User: What surface does this minibinder cover on its target, a response regulator from Algihabitans?

Target: MARILLIDDDDALREVLRLQLQRANHEVKEASDGRQVLEDPVAWIDWADLVITDLFMPERDGIETLCGLKQNCADLPIIVMSGGGRVQDVEDFLGYATQLGATQALQKPFSRAQLLSAVELALRDRPMRQAAVC

Starting binder: SFSPEKYRQRFRNAFSRPEVRKVAEKAFDEVVARGPKSKEELRDAMVAEVKRLFPEMDELQIPARVEQALL

Model: It covers an acidic stretch around target Asp61 and Glu64, and a hydrophobic patch of Phe56, Ile63, Phe93 and Tyr96 bordered by Asp89 and Asp92. The binder's fourth helix supplies much of the contact. All structures and binding effects here are computed predictions, not laboratory measurements.

User: Is the binder mutant R65Y/L71E predicted to bind more weakly?

Model: Yes, far more weakly. Binder Arg65 forms salt bridges with target Asp61 and Glu64, while Leu71 rests against target Phe56, Asp89, Val90 and Phe93. The mutant cannot be placed reliably, but losing a positive charge and putting an acid beside Asp89 could both hurt.

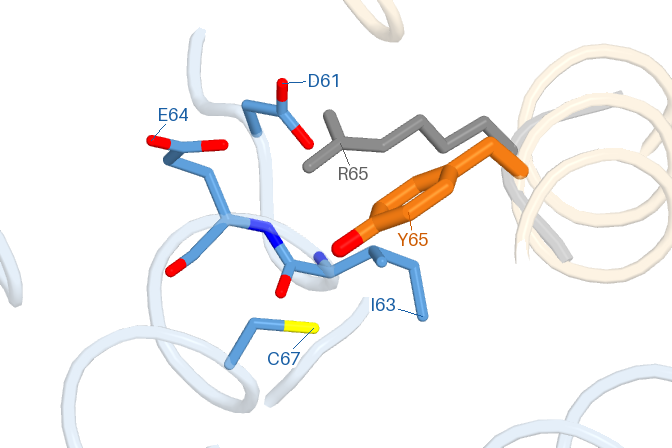
R65Y overlaid on the parent's pose near Asp61 and Glu64, with the old side chain gray, the new orange and target residues blue. Only one of the repeated predictions is pictured each time, with dashes for its possible hydrogen bonds; some don't hold up in repeat predictions, and the text doesn't count them.

User: Does R10K/R65D gain or lose predicted affinity?

Model: It loses a great deal. Binder Arg10 has no stable contact, whereas Asp65 reverses a charge facing two target acids. Repulsion is plausible, though there is no dependable pose to inspect.

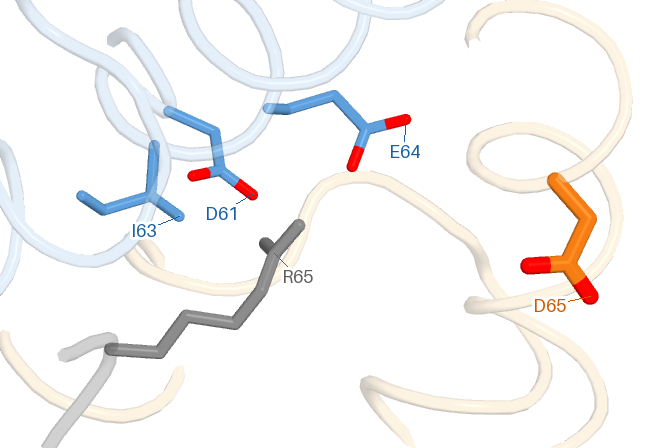
R65D overlaid on the parent's pose near target Asp61, Ile63 and Glu64.

User: Which way does modelled binding move with A14N/K39F?

Model: Sharply downward. Binder Ala14 only grazes target Asp61, and Lys39 pairs with target Asp89. Phenylalanine cannot form that salt bridge, but the mutant's placement is uncertain and either mutation could be responsible.

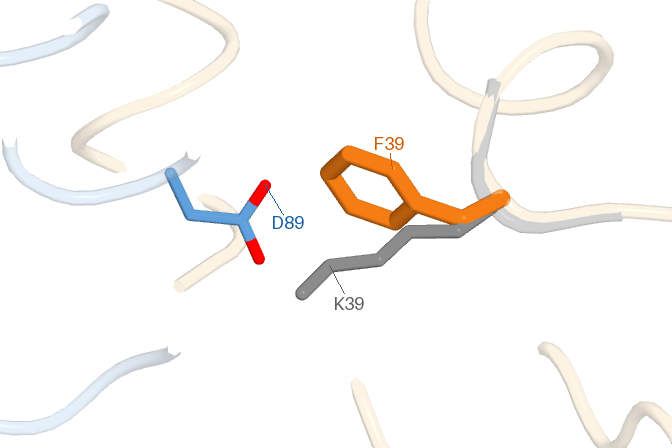
K39F overlaid on the parent's pose near target Asp89.

User: Is P63Y/Q68R expected to be stronger or weaker?

Model: Much weaker. Binder Pro63 touches target Tyr96, and Gln68 hydrogen-bonds to target Asp61 and the backbone of Gly62 and Ile63. No clear binding mode emerges; the longer arginine may not fit that polar site.

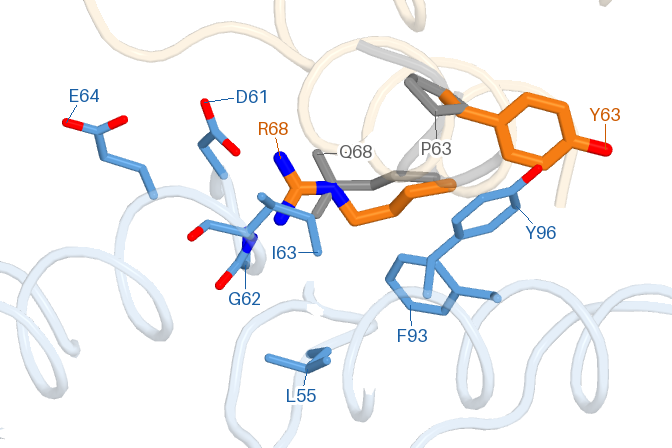
P63Y/Q68R overlaid on the parent's pose near target Gly62, Ile63 and Tyr96.

User: Does Q61L/L71R impair predicted binding?

Model: Yes, severely. Binder Gln61 lies against target Cys67 and Leu100, and Leu71 again gives way to a charged residue. Its largely hydrophobic surroundings probably disfavor charge, although the mutant's pose is unresolved.

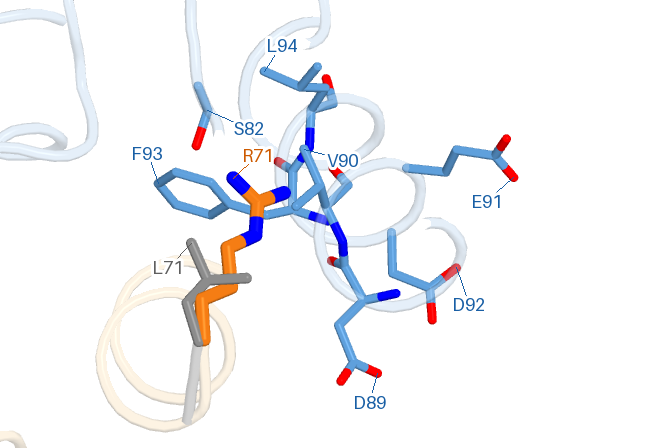
L71R overlaid on the parent's pose near target Asp89, Val90 and Phe93.

User: True or false: N13V/E25D is predicted to favor binding.

Model: True, and this mutant becomes the parent sequence. Binder Asn13's hydrogen bond to the target Pro58 backbone is replaced by Val13 packing against target Glu59 and Arg60. Binder position 25 has no lasting contact before or after, so valine is the likelier contributor, though it is not isolated.

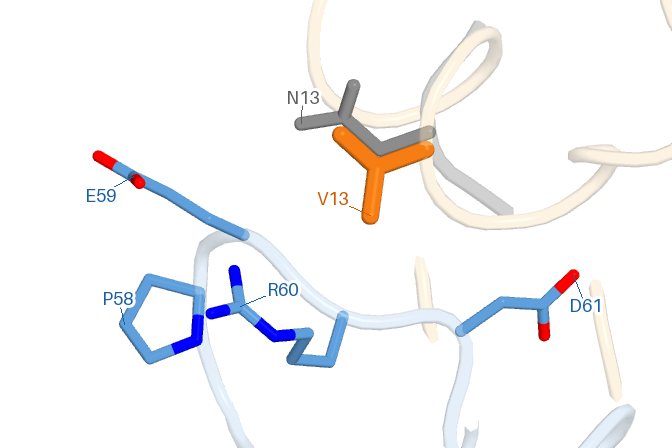
N13V beside target Pro58, Glu59 and Arg60.

User: Does V13Y/Q68N weaken computed binding?

Model: Yes, it does. Binder Tyr13 keeps target Glu59 but loses Arg60. Binder Asn68 still touches target Phe93 but drops glutamine's hydrogen bonds, perhaps because it is one carbon shorter. Binder Lys39's salt bridge also disappears.

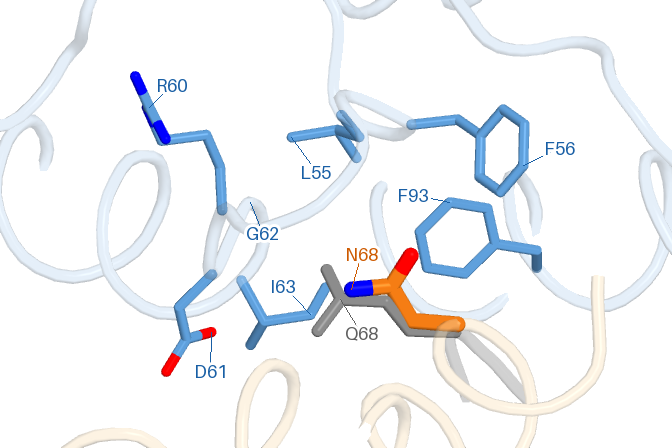
Q68N beside target Asp61, Gly62, Ile63 and Phe93.

User: Does A14S/P63K gain or lose predicted affinity?

Model: Neither; it is about level, so the parent sequence stays. Binder Ser14 brushes target Asp61 as alanine does, and Lys63 keeps proline's contact with target Tyr96. Nearby, binder Leu60 gains target Tyr96 while binder Gln61 loses target Leu100.

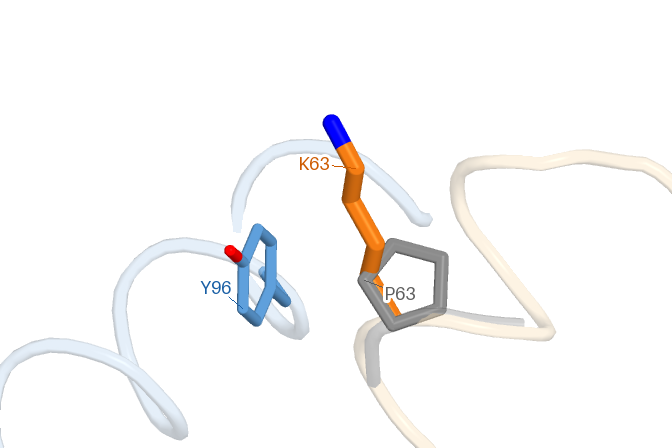
P63K beside target Tyr96.

User: Which direction does modelled binding take with V20Y/E67A?

Model: Upward, and both mutations join the parent sequence. Binder Glu67 sits close to target Asp89 and Asp92. Alanine probably relieves that repulsion while still touching target Phe93 and Tyr96. Binder Tyr20 newly grazes target Glu64 and may also contribute.

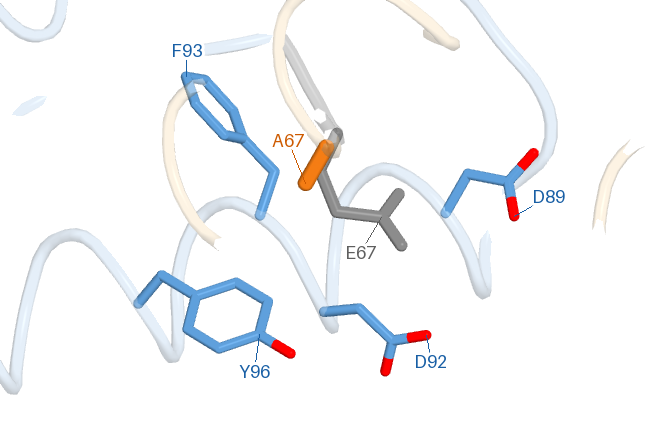
E67A beside target Asp89, Asp92, Phe93 and Tyr96.

User: Stronger or weaker: what is the prediction for R17F/L71F?

Model: Far weaker. Binder Phe17 still touches target Glu64, but without arginine's salt bridge. Binder Phe71 reaches target Gly83 and Gly84 and loses Phe93, suggesting that shape matters here as well as hydrophobicity.

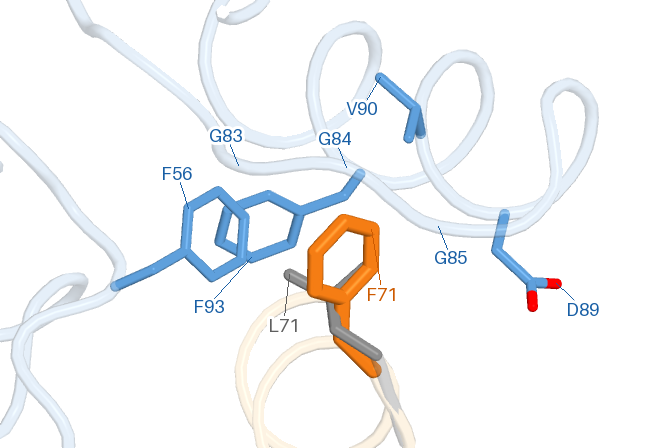
L71F beside target Phe56, Gly83, Gly84 and Phe93.

User: Is S16H/R65H expected to impair binding?

Model: Yes, greatly. Binder His16 loses serine's hydrogen bonds to target Asp61. Binder His65 hydrogen-bonds to that aspartate but, being shorter and mostly neutral, does not replace arginine's salt bridges.

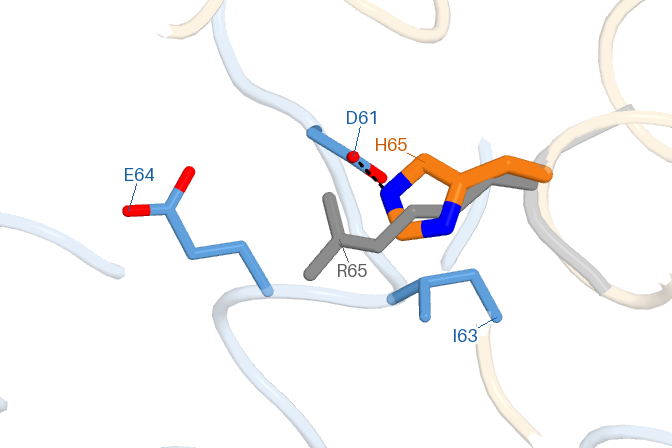
R65H beside target Asp61, Ile63 and Glu64.

User: True or false: A67E/Q68N would favor predicted binding.

Model: False; it would disfavor it. Binder Glu67 returns a negative charge beside target Asp89 and Asp92, and Asn68 loses the hydrogen bonds to the target's Gly62 and Ile63 backbone. A new bond from binder Arg10 to the target Pro58 backbone apparently cannot compensate.

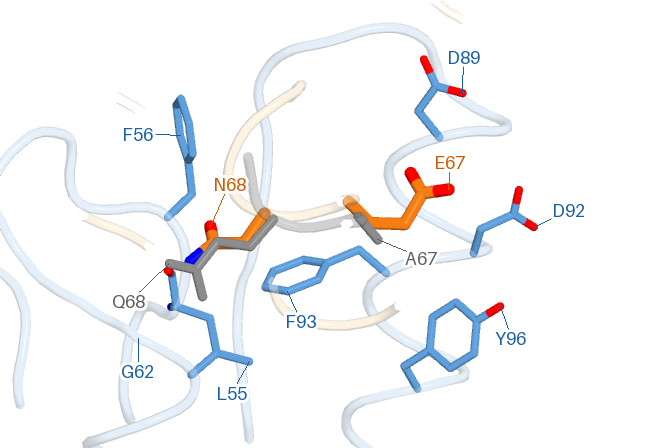
A67E/Q68N beside target Gly62, Asp89, Asp92 and Phe93.

User: Does S3M/P63F weaken modelled binding?

Model: No, it strengthens it, and both mutations are carried forward. Binder Phe63 meets target Tyr96 as proline does, plausibly offering a broader, aromatic surface. Binder Leu60 gains target Tyr96 and Gln99, while binder Gln61 leaves target Cys67. Position 3 has no stable contact either way, but its share is untested.

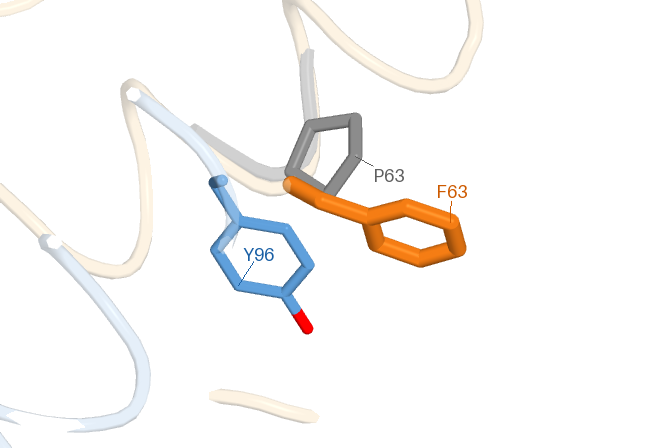
P63F beside target Tyr96.

User: Does V13N/L71Q gain or lose computed affinity?

Model: It loses heavily. Binder Asn13 regains the target Pro58 backbone but gives up valine's contact with Arg60. Binder Gln71 retains target Phe56 and Phe93 while losing Asp89 and Val90, so a polar amide seems a poor substitute for leucine.

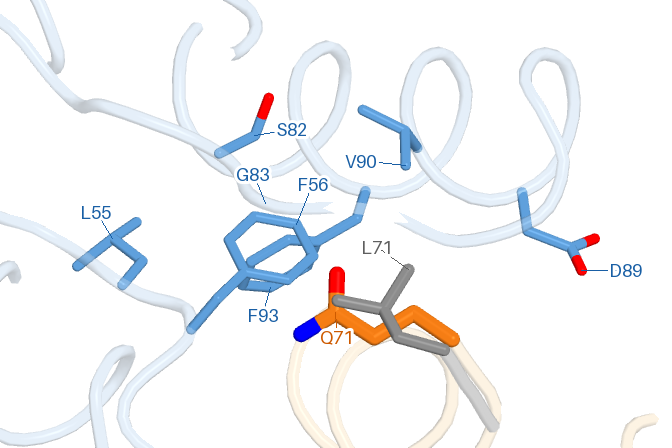
L71Q beside target Phe56, Asp89, Val90 and Phe93.

User: Where does predicted binding go with A14E/A67I?

Model: Steeply downward. Binder Glu14 brings an acid near target Asp61, and binder Ser16 loses its backbone hydrogen bond and packing there. Binder Ile67 keeps alanine's contacts and adds target Asp92. Repulsion at 14 or crowding at 67 could explain the drop.

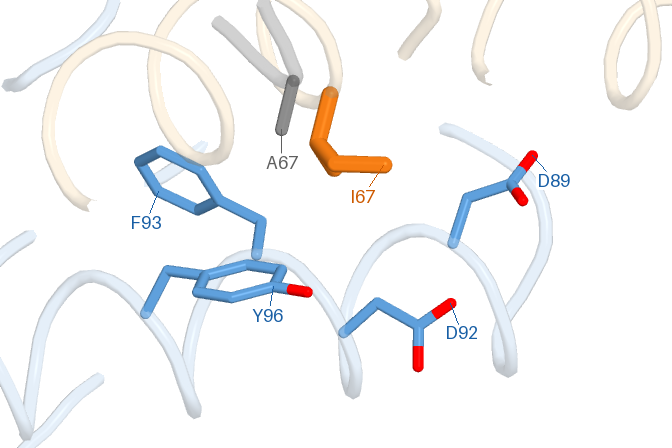
A67I beside target Asp92, Phe93 and Tyr96.

User: Is A64F/L71I modelled as stronger or weaker?

Model: Much weaker. Binder Ala64 nestles against target Ile63 and Tyr96, and phenylalanine adds Phe56 and Leu100. Yet binder Ile71 retains only target Phe56, and binder Lys39 and Glu40 lose their salt bridges to target Asp89 and Arg86. The large ring may wedge the surfaces apart, or isoleucine's branching may fit poorly.

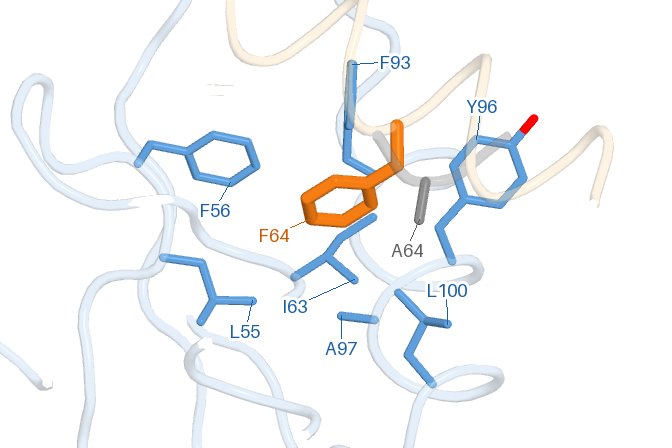
A64F beside target Phe56, Ile63, Tyr96 and Leu100.

User: Does S16A/K39V impair computed binding?

Model: Yes, severely. Binder Ala16 lacks serine's hydroxyl and only skims target Asp61. Binder Val39 loses the salt bridge to target Asp89. Removing lysine's charge from near target Arg86 apparently does not offset these losses.

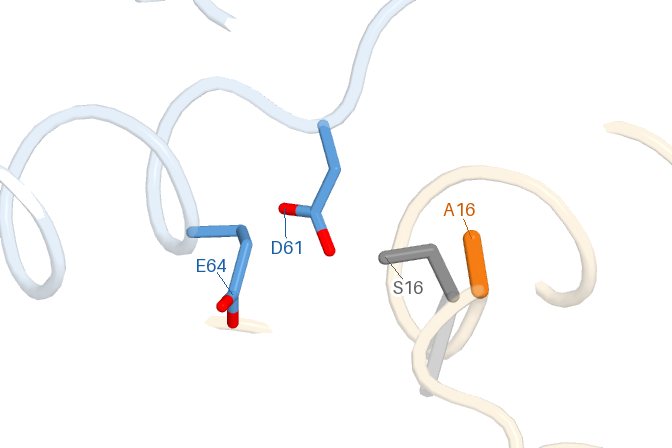
S16A beside target Asp61 and Glu64.

User: True or false: A14R/R65M is expected to favor binding.

Model: False; it is expected to disfavor it strongly. Methionine is long like binder Arg65 but cannot form salt bridges with target Asp61 and Glu64. Arginine in place of the marginal binder Ala14 offers no rescue. Without a trustworthy pose, the cause remains an inference.

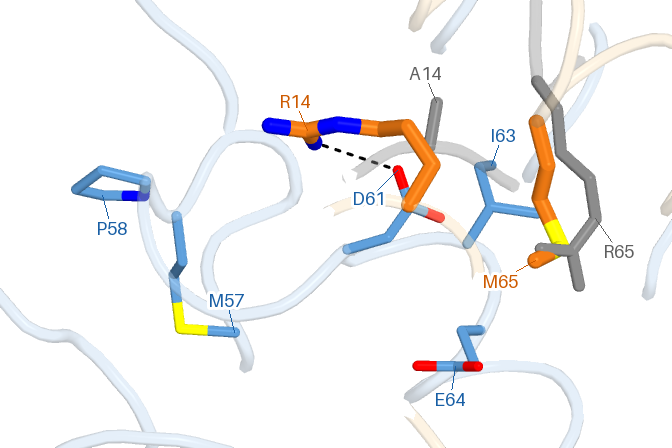
A14R/R65M overlaid on the parent's pose near target Pro58, Asp61 and Glu64.

User: Which design comes out best, and what does this target want?

Model: The best carries S3M/N13V/V20Y/E25D/P63F/E67A and is predicted to bind far better than the start, with a confidently modelled interface.

Final binder: SFMPEKYRQRFRVAFSRPEYRKVADKAFDEVVARGPKSKEELRDAMVAEVKRLFPEMDELQIFARVAQALL

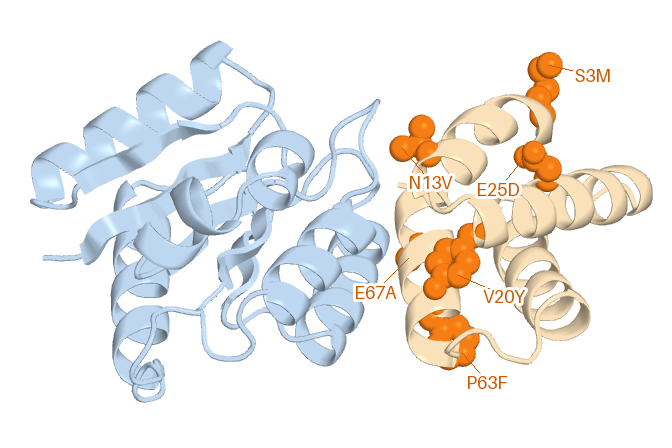
The final complex, with the target pale blue, the binder pale orange and changed side chains as orange spheres.

At the target's acidic stretch, the predictions favor binder Arg65 and Arg17 for salt bridges, Ser16 for hydrogen bonds to target Asp61, and Gln68 for its reach to the target backbone. Binder Lys39 and Glu40 pair with target Asp89 and Arg86, and binder Val13 rests against target Arg60.

On the hydrophobic patch, they favor binder Leu71 and Leu60, small alanines at 64 and 67, and Phe63 against target Tyr96, although position 63 also appears to tolerate lysine.

They disfavor acids at binder positions 14 and 67, losing the charge at 65, shortening Gln68, and every tested replacement for Leu71. Because the mutations come in pairs, each single-position preference is an inference.